The target is a response regulator from Reichenbachiella sp. ABR2-5, or possibly one domain of it.

Target sequence: MRVLIVDDSVYSIALIGLIVKRKGHEVVGETKNGEEAAAMIKELKPDIVTLDNMLNDIDGTDVLAKLEGDFNPNQFIVISGSYEESVLAEYKKFGITRFLKKPFEPQELEEALEKAAGSLLTK

Starting minibinder sequence: QRDLFERLFLIVFRLAYRYDEGEEDRATERDIAEIFELFQRIRQGGGSKASASDIDRFLEILKRVDFEAYERARDLFEEARRQ

The two are predicted to dock like this:
């Protein structure tokens, strides 16, 4: 699977990247900025996107809004240090079902990657 | 080793996350960067190639900035050496 990592922490990007590569997936891009992330999703067409809820310029929900429905919700694993009910509700309106809370154990991301890959194969 | 990557990963992630959130005041940015670099070197050495000096330095920094994390990491390295 080709994975785009979207996170405003250089350490989170590197740590997520280690797990992605350990599971035999490819990191096709990394970014700290939400506007750049939206452009990269359109250009690189990754299979999976790990999406931080809070980014330097905009929120993760704004990234999804910029895609204007041209995405598969099953491609996304949303990652955040905290989850308020209102924030979760916004992601669920986009059809997002995969959420991880920072800091997470490697197994949590590994399982999320496996489930996402399985869902994409079934379209 | 079986759990070494996973346990060191979580130690490093928790420390870096607390620092990024402004919740870690015993560690400087240099401390976090050095811990992360040492973690990478130790991981790439695969236990058998990890230098004792890298492990010693990693533990030295942890002992100063997060004693509980230091104790966990120390025990993990001791366990790995016995295997």
């Amino acid at each position: 699977m080709r994975v785009l990592i979207v996170d405003d922490s250089v350490y989170s990007i590197a740590l997520i990247g280690l797990i992605v590569k350990r599971k035999g997936h490819e990191v096709v891009g990394e970014t700290k900025n939400g506007e750049e992330a939206a452009a990269m999703i359109k250009e690189l067409k990754p299979d999976i996107v790990t999406l931080d809820n809070m980014l330097n310029d905009i929120d993760g929900t704004d990234v999804l809004a910029k895609l204007e429905g041209d995405f598969n919700p099953n491609q996304f694993i949303v990652i955040s240090g905290s989850y308020e009910e209102s924030v979760l509700a916004e992601y669920k309106k986009f059809g997002i079902t995969r959420f991880l809370k920072k800091p997470f154990e490697p197994q949590e991301l590994e399982e999320a990657l496996e489930k996402a890959a399985g869902s994409l194969l079934t379209k | 080793q079986r759990d070494l990557f996973e346990r060191l990963f979580l130690i490093v992630f928790r420390l870096a996350y607390r620092y990024d959130e402004g919740e870690e005041d015993r560690a400087t940015e240099r401390d976090i960067a050095e811990i992360f670099e040492l973690f990478q070197r130790i991981r790439q050495g695969g236990g058998s190639k990890a230098s004792a000096s890298d492990i010693d330095r990693f533990l030295e920094i942890l002992k100063r900035v997060d004693f509980e994390a230091y104790e966990r990491a120390r025990d993990l390295f001791e366990e790995a050496r016995r295997q």

All structures and binding outcomes here are predictions, with no experimental measurement behind them.

The first candidate combines R14M and A16Y in binder helix 1, where R14 contacts target P103 and A16 lies against target Y11. The predicted outcome for target engagement is a large loss relative to the starting design, which remains the baseline. No reliable complex emerges. Tyrosine may be too bulky for the space alanine occupies, although R14M could also contribute.

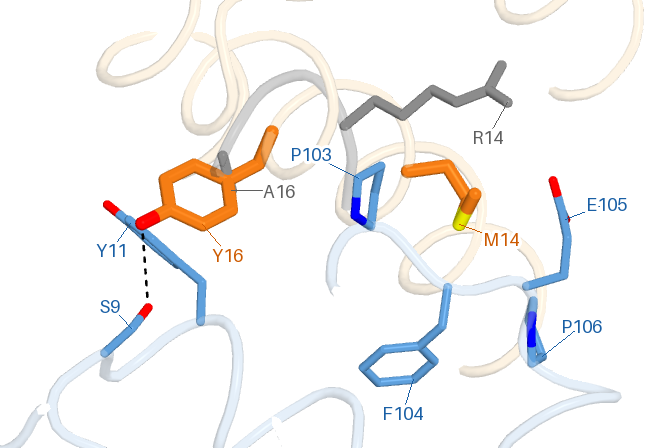
A16Y and R14M near target Y11 and P103, with old side chains gray, new ones orange and target residues blue. Dashes in these pictures mark polar contacts in a single prediction; the text follows the consensus of the predictions, so the two can differ.

D20E lengthens a helix 1 residue that hydrogen-bonds to target S9, while I32M replaces a helix 2 contact with target Y11. The pair is predicted to leave the binder about as potent as the baseline and is not retained. Both contacts persist, and binder F5 additionally reaches target I19. Preserving acidic and hydrophobic character, respectively, appears sufficient here.

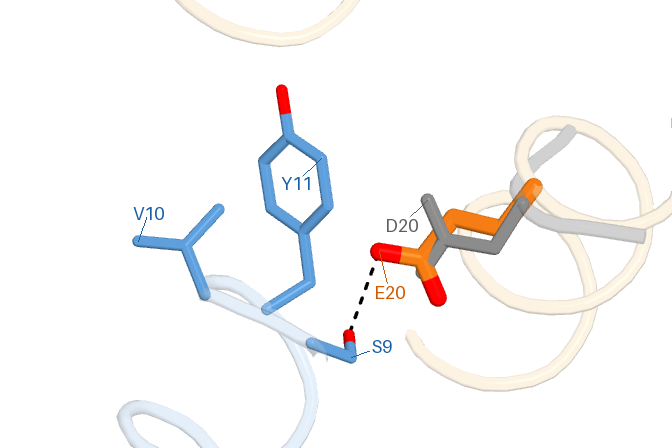
D20E beside target S9 and Y11.

F5D and F9Y alter helix 1, where F5 rests on target L18 and R22, and F9 on target L15, I19 and P106. In terms of predicted binding, this is a large step backward. The binder cannot be placed with confidence. Both mutations add polarity against a largely hydrophobic surface, with aspartate the more drastic change.

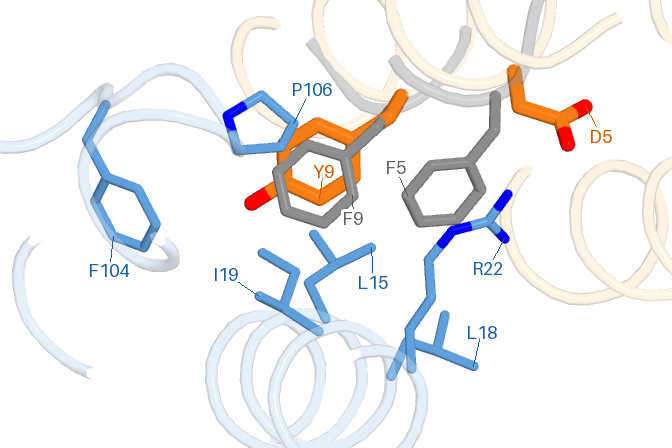
F9Y and F5D near target L15, L18, I19 and R22.

The next candidate pairs F9Y with E6D. In helix 1, E6 forms a salt bridge with target R22, touches P106, hydrogen-bonds to Q107 and lies near the like-charged E110. The computed outcome is an improvement, and both mutations enter the baseline. The shorter D6 keeps the favorable contacts without approaching target E110, while Y9 retains its packing and adds a hydrogen bond to the target L15 backbone. Either change could account for the gain, and F5D now seems the likelier cause of the preceding loss.

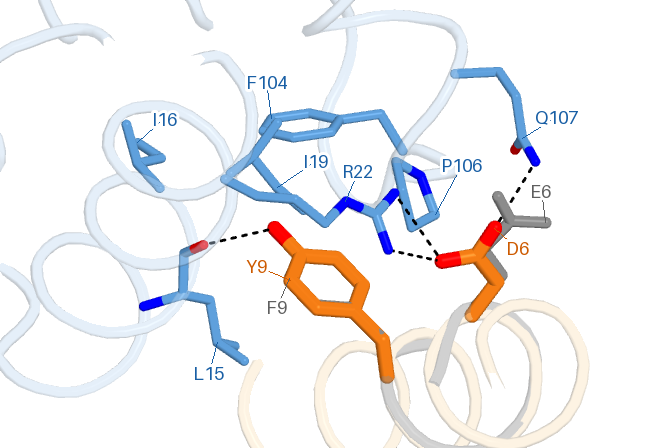
F9Y and E6D near target L15, R22, P106 and Q107.

R2Y removes a helix 1 arginine that pairs with target E110 but sits close to the positive target R22. It accompanies F13W, in the same helix, where F13 nestles among target L15, K102, P103 and F104. The modelled binder is far less potent than the baseline and has no dependable binding mode. Tryptophan may overfill this site, though the lost salt bridge could also matter.

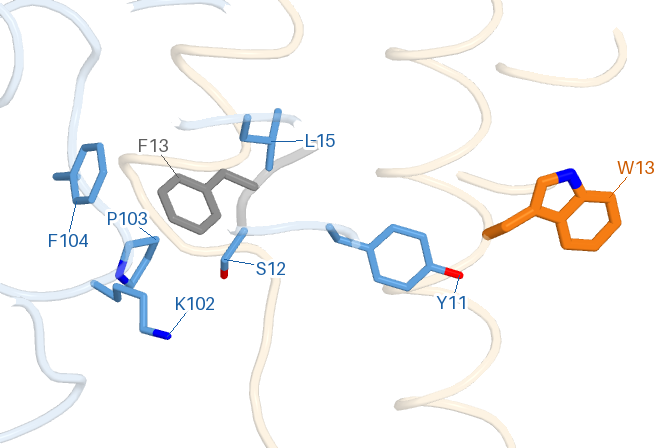
F13W overlaid on target L15, K102, P103 and F104.

F13M replaces the same ring, alongside S53G at a helix 3 position with no persistent target contact. For predicted binding, the pair is a major setback, and the geometry of the complex is uncertain. Methionine may fill the site poorly, while glycine could destabilize its helix.

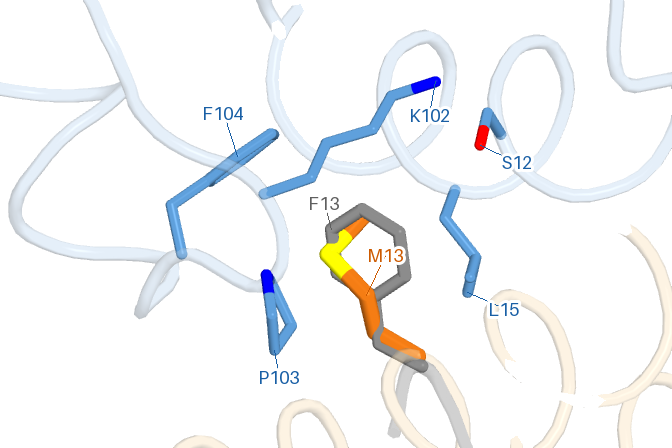
F13M near target L15, K102, P103 and F104.

A16P changes the alanine against target Y11, and F36L changes a helix 2 ring that covers target Y11, A14 and L15. The expected result for engagement is a large loss. No well-defined complex forms in the model. Proline probably disrupts helix 1, and leucine offers less packing surface than phenylalanine.

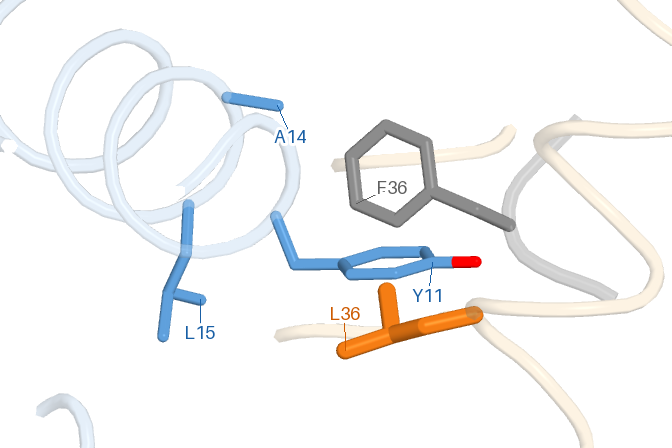
F36L beside target Y11, A14 and L15.

A33L enlarges a helix 2 residue that only grazes target Y11, and F36Y adds a hydroxyl to the nearby ring. Together they are predicted to make the binder much less potent. L33 still makes only marginal contact, while Y36 keeps target L15 but loses Y11 and A14. The hydroxyl may fit poorly on this nonpolar patch, or the leucine may crowd the ring.

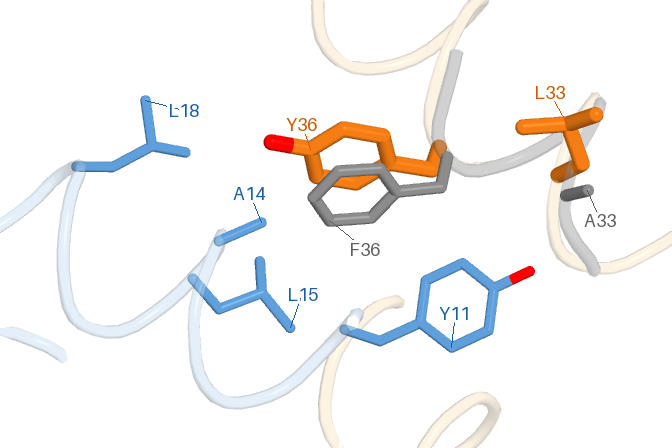
F36Y and A33L near target Y11, A14 and L15.

R2E reverses the charge near target R22 and E110, and F5L replaces a ring that, in the current baseline, contacts only target R22. In predicted binding, this is neither a clear gain nor a loss, so the baseline stands. E2 forms a salt bridge with target R22 in place of the one to E110, and L5 makes no lasting contact. The ring at position 5 seems dispensable, unless the new charge pairing compensates for it.

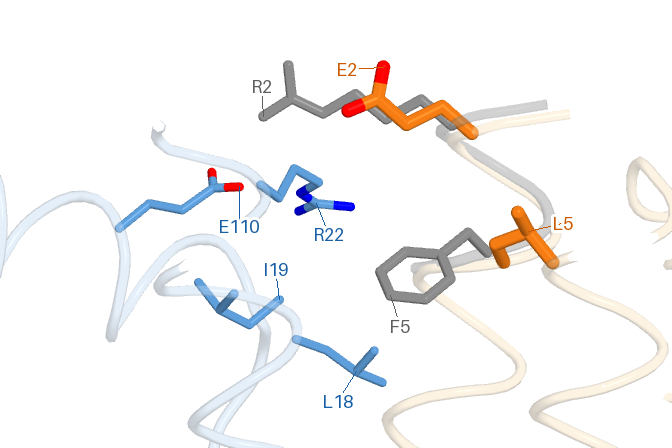
R2E and F5L near target R22 and E110.

D6L removes the acid that engages target R22, P106 and Q107, while L10R replaces a helix 1 leucine resting on target E105. The modelled outcome is a large loss. L6 touches target R22 and P106 but loses the salt bridge and hydrogen bond. R10 gains a salt bridge to target E105, which apparently cannot offset the other changes.

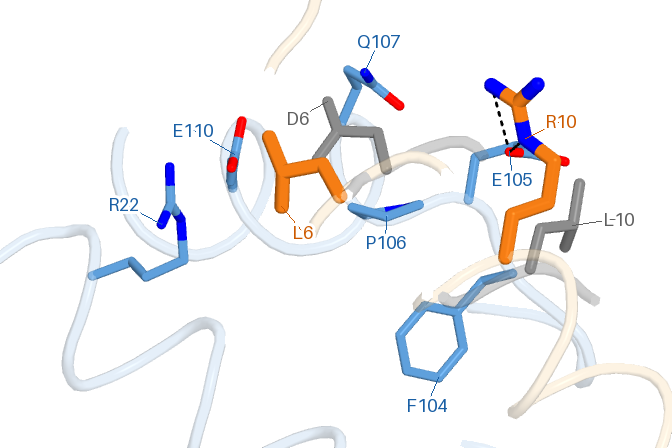
D6L and L10R near target R22, E105, P106 and Q107.

Y17M alters a helix 1 residue lying against target G81, K102 and P103, and D20S shortens the partner of target S9. Predicted potency falls far below the baseline, with no trustworthy placement of the binder. Losing a broad aromatic surface and a hydrogen-bonding carboxylate together may loosen this end of the helix.

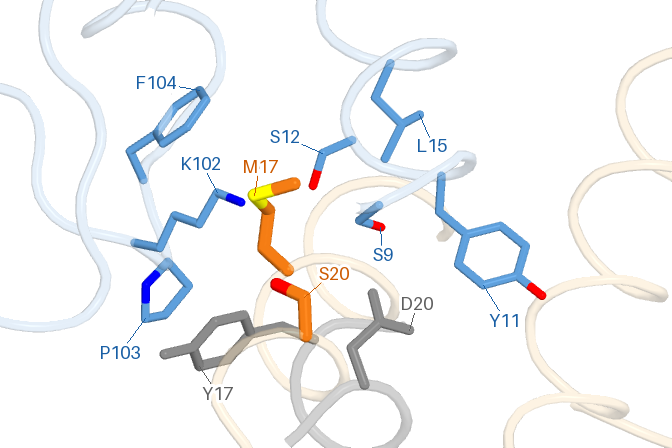
Y17M and D20S near target S9, K102 and P103.

D6M and F13I replace the acid facing target R22 and the ring between target L15 and F104. In computed binding, this is a large step backward. The binder adopts a different orientation, with M6 on target L18 and I13 on target A14 and L15. The original residues may help hold helix 1 in register.

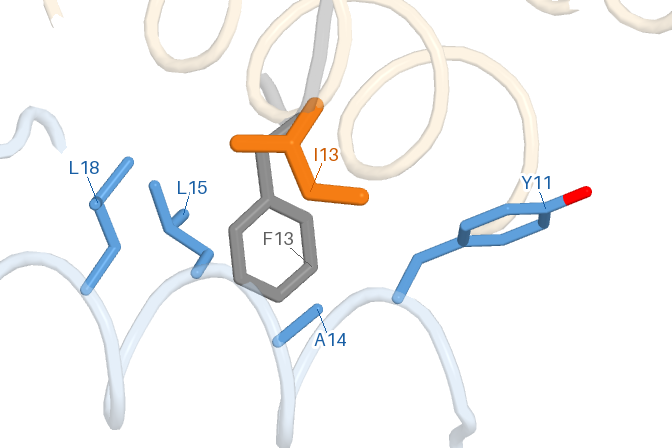
F13I in an overlay with target Y11, A14, L15 and L18.

D6R and D20Y replace the acids that engage target R22 and S9. The predicted effect on engagement is a large loss, and the binding mode is unresolved. Arginine would be expected to repel target R22, and tyrosine may be too large beside target S9.

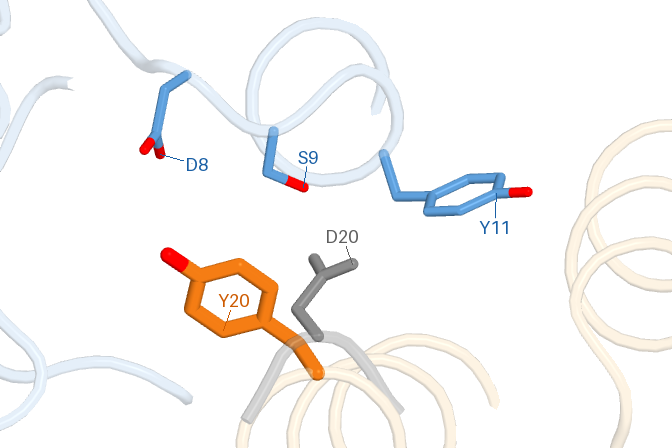
D20Y overlaid on target D8, S9 and Y11.

F13Y adds a hydroxyl to the ring among target L15, K102, P103 and F104, and A33L again enlarges the residue at the edge of target Y11. The binder is predicted to be less potent than the baseline. L33 now packs against target Y11, but Y13 loses target K102, and binder D6 loses its hydrogen bond to target Q107. The decline is milder than with the other position 13 substitutions so far, perhaps because the ring shape survives.

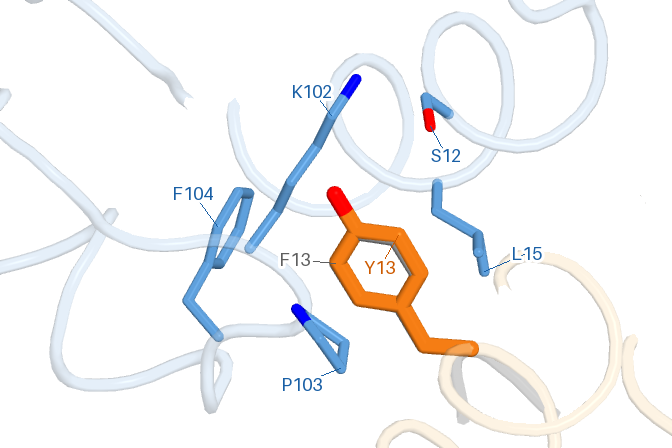
F13Y near target L15, K102, P103 and F104.

F13M at that site is next combined with D20S opposite target S9. In terms of expected binding, the pair falls well behind the baseline. M13 keeps target L15, P103 and F104 but not K102, and S20 has no stable partner, probably because it is too short. A new contact between binder Y9 and target F104 does not appear to compensate.

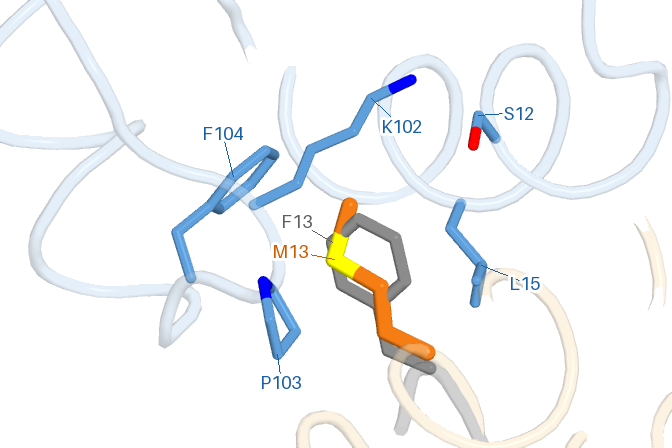
F13M beside target L15, K102, P103 and F104.

Another candidate joins F13M to R2E, the charge reversal near target R22 and E110. The computed outcome is a large loss, without a credible bound structure. Because R2E was tolerated alongside F5L, removal of the F13 ring is the more probable cause.

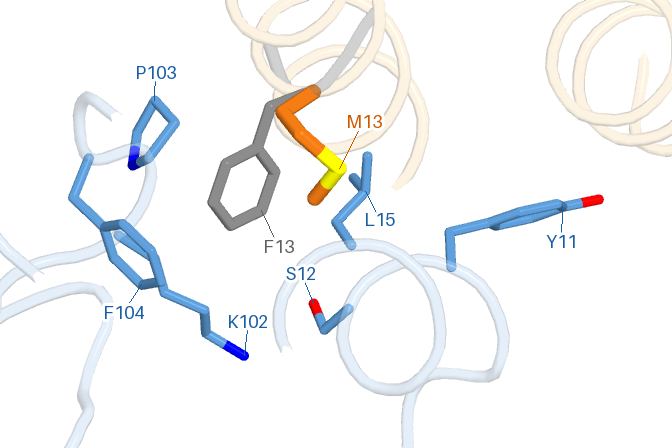
F13M overlaid on target L15, K102, P103 and F104.

D6L and L10E change the residues contacting target R22 and E105, respectively. The modelled binder is much less potent, and its position on the target is uncertain. Leucine cannot form the salt bridge to target R22, and E10 would probably face a like charge in target E105.

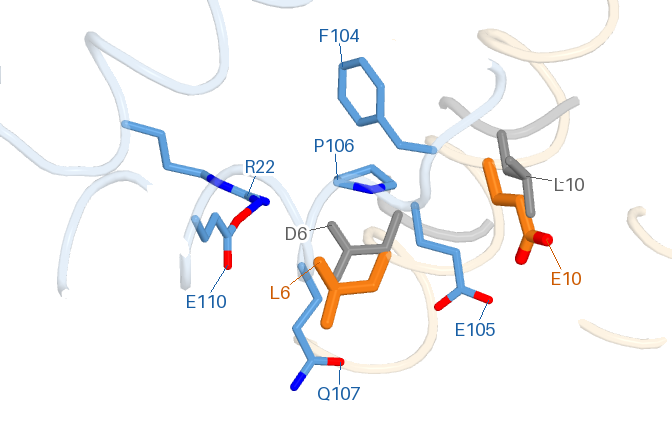
D6L and L10E near target R22, E105 and P106.

F5M replaces the ring resting on target R22, and D20E extends the acid bonded to target S9. In terms of predicted binding, this is an improvement, and both mutations join the baseline. M5 makes no consistent target contact and E20 keeps the hydrogen bond, so the contacts do not explain the gain. D20E was neutral alongside I32M on the starting design, and neither mutation can be credited alone.

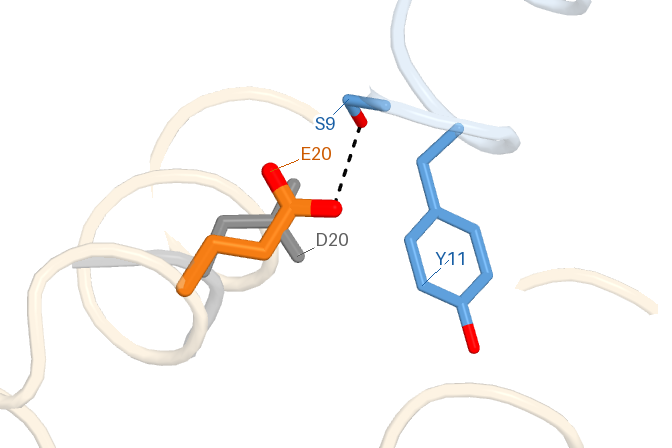
D20E near target S9 and Y11.

The best design carries F5M, E6D, F9Y and D20E. It has a confidently modelled interface and is predicted to bind far better than the starting design.

Final sequence: QRDLMDRLYLIVFRLAYRYEEGEEDRATERDIAEIFELFQRIRQGGGSKASASDIDRFLEILKRVDFEAYERARDLFEEARRQ

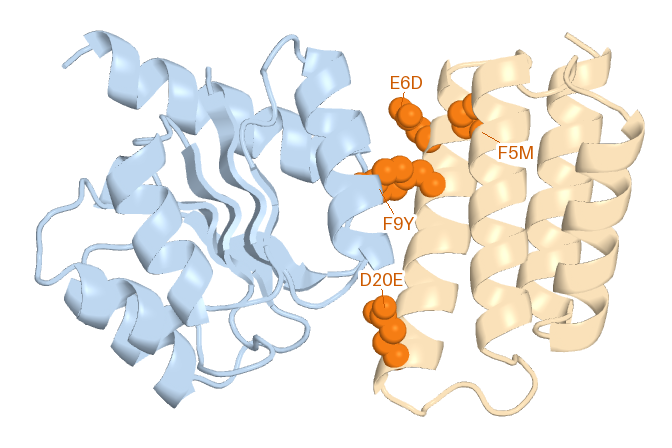
The final complex, with the target pale blue, the binder pale orange and side chains that differ from the start as orange spheres.

The predictions favor a binder with an aromatic core flanked by acidic side chains, although paired mutations leave individual contributions uncertain. In helix 1, the preferred residues are phenylalanine at 13, against target L15 and K102 to F104, and tyrosine at 9, which packs against the target and hydrogen-bonds to its L15 backbone. Binder Y17 covers target G81, K102 and P103, while F36 in helix 2 covers target Y11, A14 and L15. On the flanks, the models favor aspartate at 6 to pair with target R22, and an acid at 20, glutamate in the best design, to reach target S9. A small residue at 16 and leucine at 10 complete the packing, while binder positions 2, 5 and 32 appear more tolerant.

The changes to avoid, as predicted, are replacing F13, Y17 or F36, removing either flanking acid, and placing aspartate at 5, a charge at 10, leucine at 33, or a bulky residue or proline at 16.